The target is a bacterial cupin domain-containing protein.

Target sequence: MIIDFKKMEATTVPNFKGGEGEYVVKTYLDEQNRIMQGLLPPGASIGMHMHEKNSETYYIISGTGHVVMDDGTEEDFTVGEMHYCPMGHGHTLINRTDSDLVFLGIVSEHHD

Starting nanobody, numbered sequentially along the chain: QVQLQESGGGLVQAGGSLRLSCTTSGFTLGTIIVSWFRQAPGEEREFVGAILWDGDVTDYADSVKGRFTISRDNAKNTFYLQMNSLKTEDTAVYYCAKQALVLDGDTVYSKTYWGQGTQVTVSS

Predicted structure:
């Protein structure tokens, strides 16, 4: 099976997880994974959210992302780097730059 | 192949309630988002609200916030718009739209399907 994001329609979600602006995302999902190509315009963010029964990774394709973790830890990461939010933790993704932030996102489900 | 159908529209007095349904026929791999829109005569189509893949609901349009509720019944593959405290300004054709995953050969992509709309008329 091939996931072709070029053939996918974007979903525009305002204030996703209580964040700022619009999150623009192309999504594949099944019972095991959500696999996304995401875009945050300048100043947009995905708000703080907890991963109770899953985990999430972001791989930067273009731009620089800023993360605030549920414990207050902050990190920047850029092209070729990956942010990992383990199960039991929460995080954000913030674009505080003047360019689009483009990333691959994967949410892995951890079924009991 | 895949078709959406709205139902539950009709004539109702101001202050009343209606529940619209959006039912999908045909097969898709999964549902990304289901949105409700409305269009009054002479107006542009207005976004009402949407329900996401995980059951989270977006902010509603300010004009309906606190009066309208979106929900789903996954067992019946049906999405609902509960409309309470209806006003004459809510008179419109209401549409559901579903963005879903589609398999063509070995390639997965997404597509938006639209219902044909259901008329809601609120009289004073």

All structures and effects on binding here are computed rather than measured, and reflect how a structure prediction model judges the interface.

Trial 1 makes V34D in the binder's CDR1, plus D104E and T107V in CDR3. V34 and D104 have no stable target contact, and T107 grazes target I2 and D4. Together, the mutations yield a tighter predicted binder, which becomes the template. V107 packs against target D4 and binder I32 gains target T27, while D34 and E104 make no lasting contact. The added packing may explain the gain, though no mutation is tested alone.

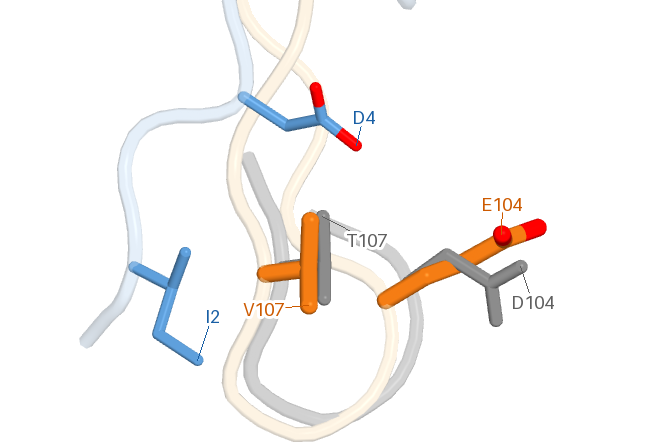
T107V and D104E with target I2 and D4, showing old side chains in gray, new ones in orange and target residues in blue. Throughout, dashed lines are the polar contacts of just the one model drawn; the text goes by what most predictions agree on, which may be fewer bonds.

Trial 2 combines L101Q, V108G and S110A in CDR3. L101 rests on target Y28 and L29, V108 rests on target M1, I3 and Y28, and S110 hydrogen-bonds to the target's E9 backbone. In the modelled complex, this variant is predicted to bind far less favorably than the template. Q101 keeps its neighbors and bonds to the target's T27 backbone, A110 makes only glancing contacts, and G108 retains just its backbone bonds to target I2 and D4. Lost hydrophobic packing is a plausible cause.

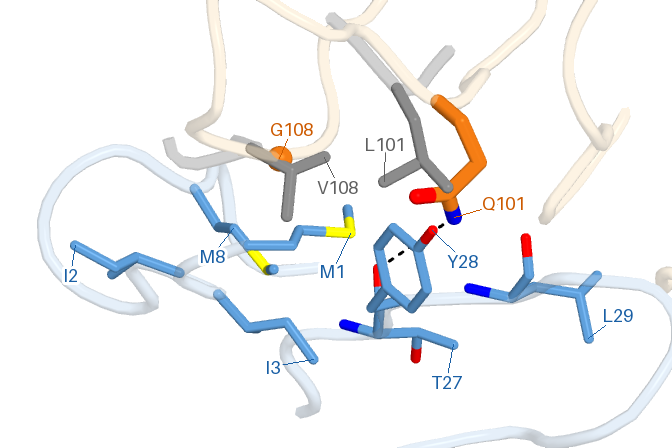
V108G and L101Q with target M1, I3, T27, Y28 and L29.

Trial 3 tries S110E, replacing the serine that bonds to the target's E9 backbone. The mutation appears strongly detrimental to predicted binding. No reliable pose emerges, so there are no contacts to read, but a longer, acidic side chain may fit poorly beside target E9.

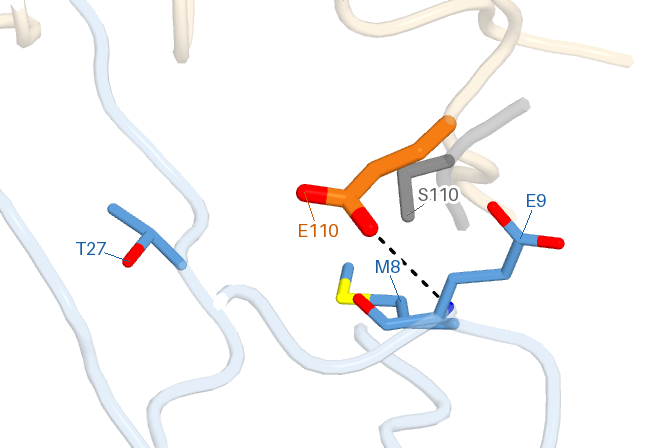
S110E with target M8, E9 and T27.

Trial 4 makes L101M, changing the leucine that lies against target Y28 and L29. Relative to the template, this is predicted to be detrimental to binding. M101 keeps Y28 but loses L29, and binder V107 comes off target D4. Despite some new contacts elsewhere, flexible methionine probably fills this spot less well than leucine.

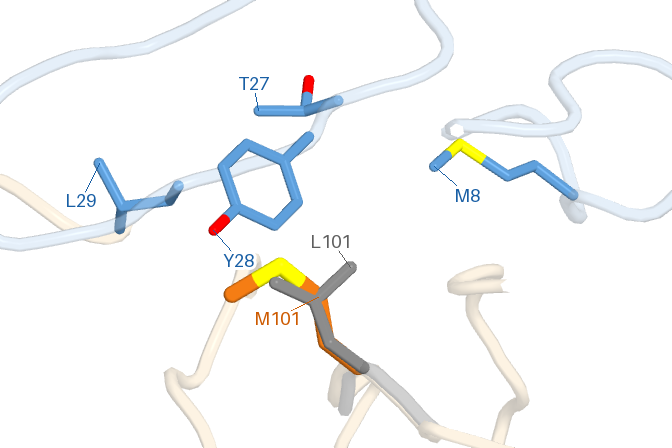
L101M with target M8, T27, Y28 and L29.

Trial 5 tests S110A alone, removing the hydroxyl from the residue bonded to the target's E9 backbone. The variant is expected to bind about equally well, and the template keeps serine. A110 packs against target M8 and bonds to E9 through its own backbone. The hydroxyl therefore seems dispensable, which points toward the other mutations in trial 2.

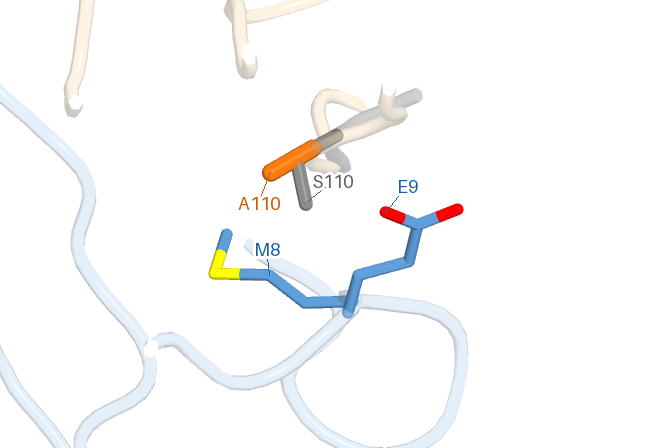
S110A with target M8 and E9.

Trial 6 enlarges three CDR3 residues with V107I, V108I and S110T. The originals touch target D4, the target's M1/I3/Y28 patch and its E9 backbone, respectively. Applied together, the mutations yield a looser predicted binder. I107 moves to target I2, I108 loses target I3, and T110 adds target M8. This closely paired stretch may have little room for extra bulk.

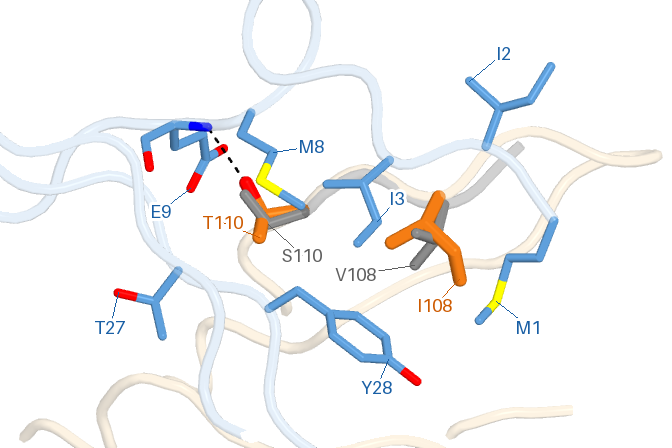
V108I and S110T with target M1, I3, M8, E9 and Y28.

Trial 7 makes D106A and V107H in CDR3. D106 bonds to the backbone of target M1 and I2, while V107 leans on target D4. In simulations, the variant is predicted to bind more favorably than the template and replaces it. A106 keeps the backbone bond to I2, H107 packs against I2 and D4 and hydrogen-bonds to D4, and binder I32 gains target L29. Histidine plausibly suits the aspartate because it offers a polar partner as well as packing.

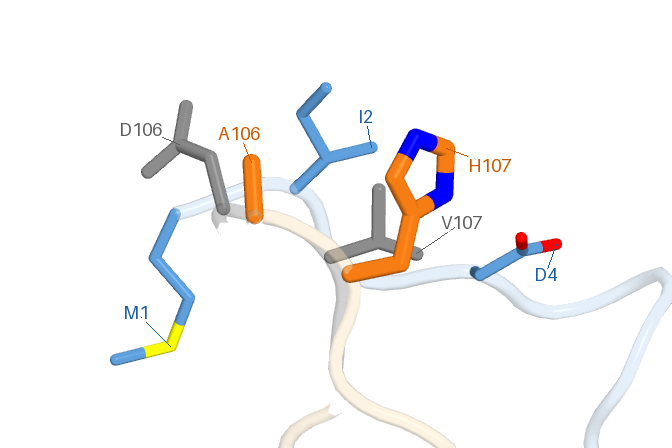
V107H and D106A with target M1, I2 and D4.

Trial 8 moves to CDR2 with D54F, where the aspartate forms a salt bridge with target K17. The mutation appears detrimental to modelled binding. F54 settles on target L29, and although binder V57 picks up target F16, binder L52 loses target V13 and F16. The new packing apparently cannot repay these losses and the missing charge pair.

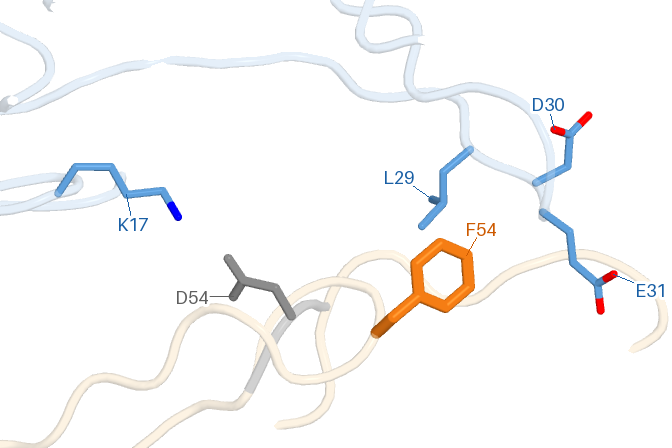
D54F with target K17, L29, D30 and E31.

Trial 9 combines T31V and I32R in CDR1 with A106L. T31 brushes target L29, I32 packs against target T27 and L29, and A106 pairs with the target's I2 backbone. The set is predicted to be very detrimental to binding relative to the template. V31 has no stable contact, R32 only skims L29, and L106 keeps its bond, while binder T112 loses its backbone bond to target E9. Putting a charge in place of isoleucine's hydrophobic contact is a likely contributor.

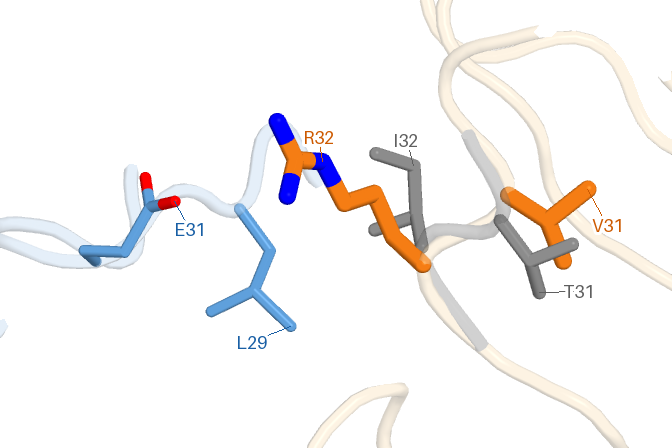
I32R and T31V with target L29 and E31, the old binder overlaid on the new pose.

Trial 10 makes W53Q and D56Q in CDR2, along with V108I. W53 contacts target F16, L29 and R34, D56 pairs with target K17, and V108 covers target M1, I3 and Y28. The variant is expected to bind much worse. Q53 keeps only L29, Q56 trades the salt bridge for packing against F16 and K17, and I108 retains valine's contacts. That suggests the damage lies mainly in CDR2.

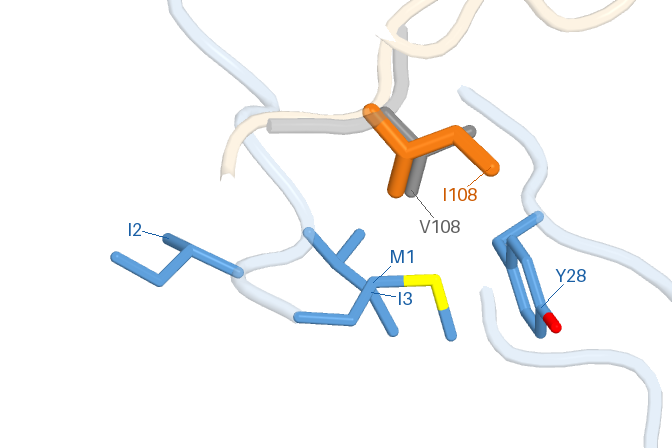
V108I with target M1, I2, I3 and Y28.

Trial 11 brings together L52I, D54G and L101E. L52 touches target V13 and F16, D54 pairs with target K17, and L101 sits on target Y28. These mutations yield a far looser predicted binder. The model finds no dependable pose, so contacts cannot explain it, though removing a salt bridge and charging a hydrophobic site could both hurt.

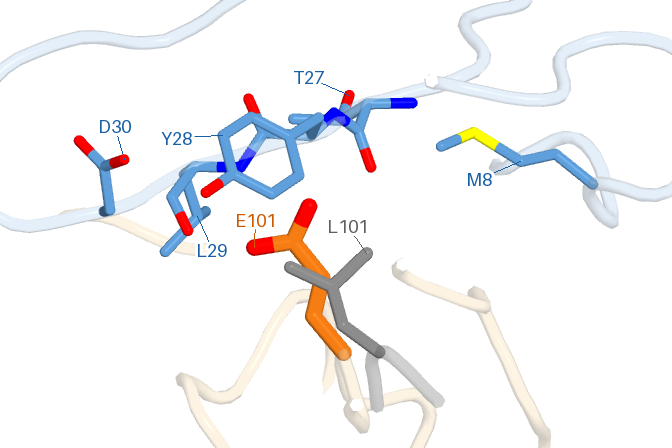
L101E with target M8, T27, Y28, L29 and D30, the variant overlaid on the earlier design's pose.

Trial 12 tries L103Y at a CDR3 leucine that only grazes target M1. In the modelled complex, the variant is expected to bind less favorably than the template. Y103 does pack against M1, so the contacts leave the decline unexplained.

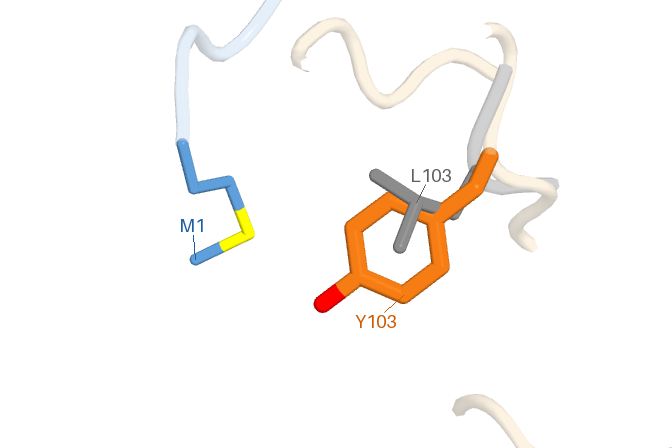
L103Y with target M1.

Trial 13 pairs I32E with Q99T. I32 lies on target T27 and L29, and Q99 in CDR3 hydrogen-bonds to target E9 and T11. The pair appears highly detrimental to computed binding. Neither new residue holds a contact, and the pose shifts, pulling binder I33 off target T11 and binder L52 off target V13 and F16. Threonine is probably too short for glutamine's bonds, and glutamate is a poor match for a leucine surface.

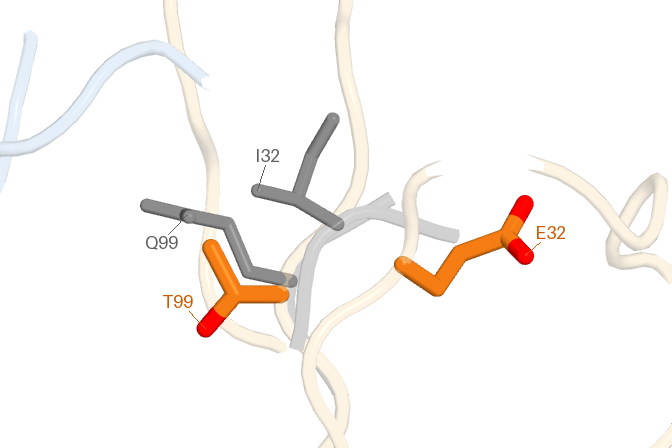
I32E and Q99T, the old binder overlaid on the new pose, with no target residue near enough to draw.

Trial 14 makes E104D and H107V. In the current template, E104 forms a salt bridge with target K7, and H107 engages target I2 and D4. The change is predicted to be detrimental to binding. D104 and V107 hardly reach those partners, and binder I32 loses target L29. Both side chains may simply be too short.

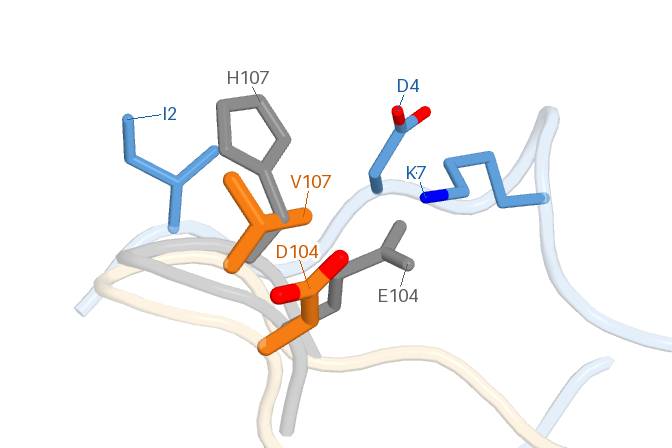
H107V and E104D with target I2, D4 and K7.

Trial 15 tests A106Y and H107S, where A106 bonds to the target's I2 backbone and H107 to target D4. The variant is expected to bind the target worse than the template does. Y106 keeps the backbone bond, but S107 loses D4 and only brushes I2, and binder I32 again leaves target L29. This fits a useful role for histidine, without isolating it.

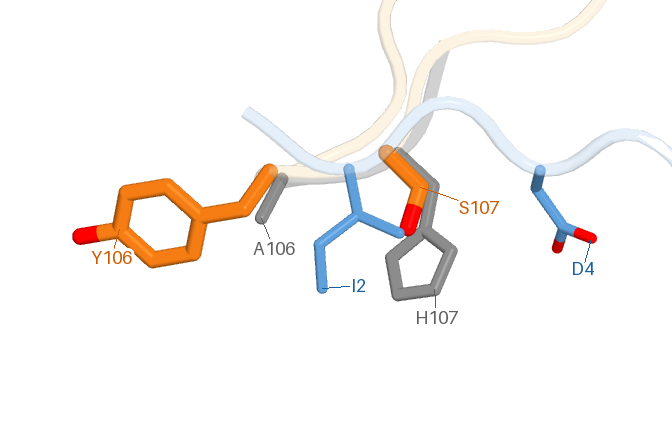
H107S and A106Y with target I2 and D4.

Trial 16 makes V108R at the valine covering target M1, I3 and Y28. This yields a looser binder in the prediction. R108 preserves the backbone bonds but loses I3, and binder I32 slips off target L29. A long, charged side chain seems ill suited to this nonpolar patch.

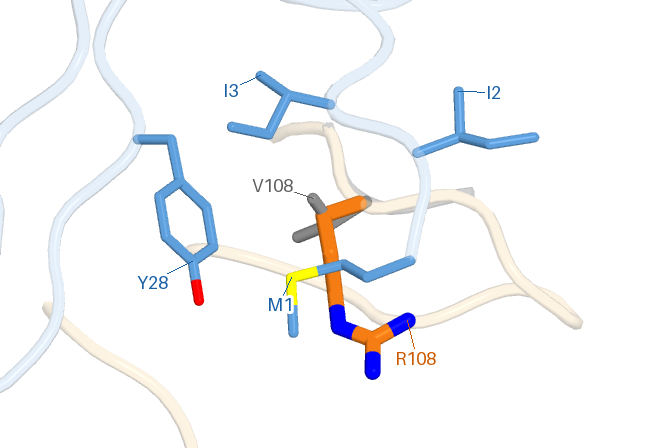
V108R with target M1, I2, I3 and Y28.

Trial 17 combines D59T in CDR2 with L101W. D59 skims target N15, and L101 packs against target Y28. In simulations, the variant is predicted to bind far less favorably than the template. T59 merely grazes target P14, while W101 spreads across target T27, Y28 and L29 and bonds to the T27 backbone. Binder I32 loses target L29 and binder D56 loses its bridge to target K17, so the large ring may be displacing other contacts.

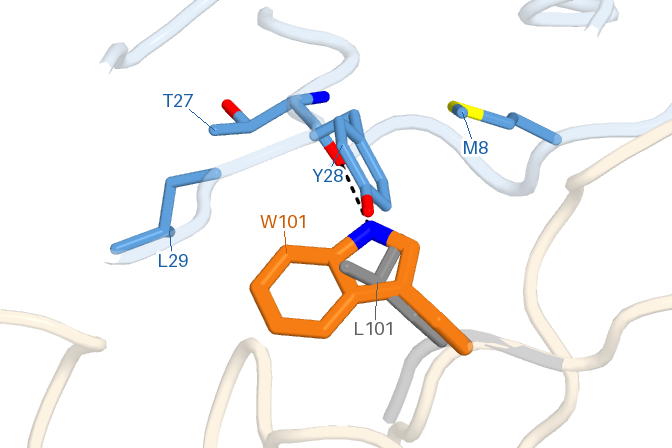
L101W with target M8, T27, Y28 and L29.

Trial 18 makes L101V, shortening the side chain that rests on target Y28. It appears severely detrimental to predicted binding. V101 still touches Y28, but binder W53 loses target L29. That modest change hardly explains so large a drop, though with the methionine result it suggests that leucine's particular shape matters.

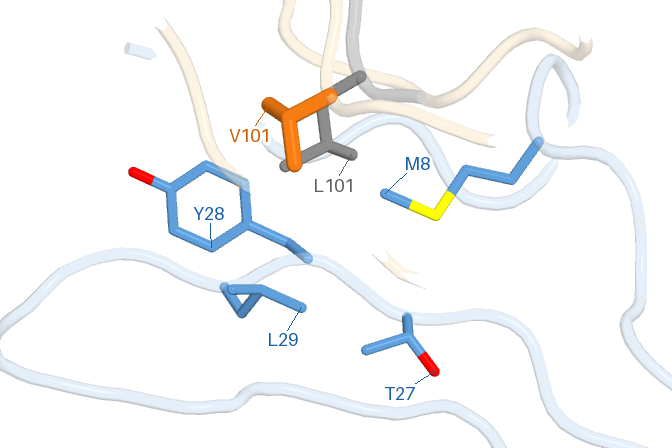
L101V with target M8, T27, Y28 and L29.

Trial 19 tries D59F at the aspartate that skims target N15. Relative to the template, it is predicted to benefit binding, and it is kept. F59 packs against target V13 and P14, while binder L52, W53 and D56 lose their contacts with target V13, F16 and K17, respectively. Covering valine and proline with an aromatic ring apparently outweighs those losses.

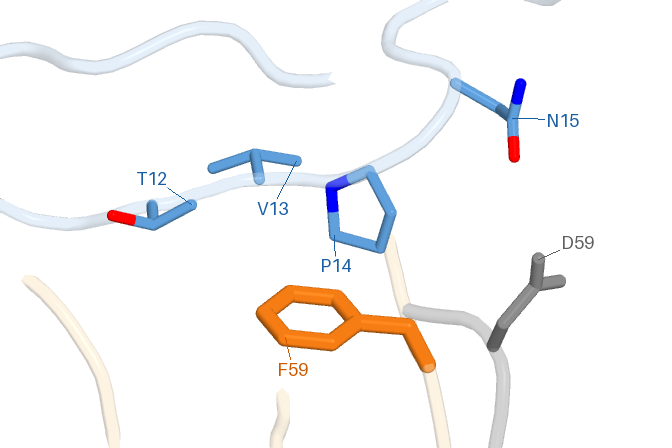
D59F with target T12, V13, P14 and N15.

The best design overall comes from trial 19 and carries V34D, D59F, D104E, D106A and T107H. It is predicted to bind far better than the starting nanobody, with a confidently modelled interface.

Final sequence: QVQLQESGGGLVQAGGSLRLSCTTSGFTLGTIIDSWFRQAPGEEREFVGAILWDGDVTFYADSVKGRFTISRDNAKNTFYLQMNSLKTEDTAVYYCAKQALVLEGAHVYSKTYWGQGTQVTVSS

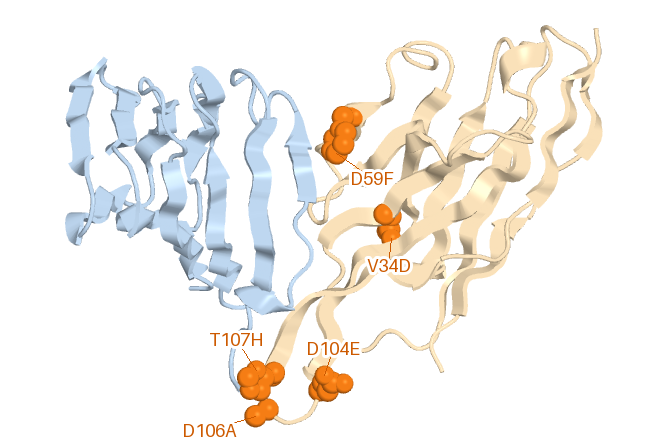
The whole final complex, with the target in pale blue, the binder in pale orange and side chains that differ from the start as orange spheres.

Against this target, the predictions favor a CDR3 that pairs backbone to backbone with target I2 and D4 through binder positions 106 and 108. They prefer compact valine at 108 for target M1, I3 and Y28, and leucine at 101 against Y28. Position 110 does best when small, as serine or alanine. Polar contacts come from binder Q99 to target E9 and T11, E104 to target K7, and H107 to target D4, although these three were only changed alongside other positions.

In the other loops, the predictions favor hydrophobic side chains: binder I32 on target T27 and L29, L52 on target F16, W53 on target L29 and R34, and F59 on target V13 and P14. Aspartate is preferred to phenylalanine at binder position 54. The changes to avoid in the binder are resizing L101, putting a charge at 108 or 110 and, on the evidence of combined mutations, charging position 32 or giving up the W53 ring.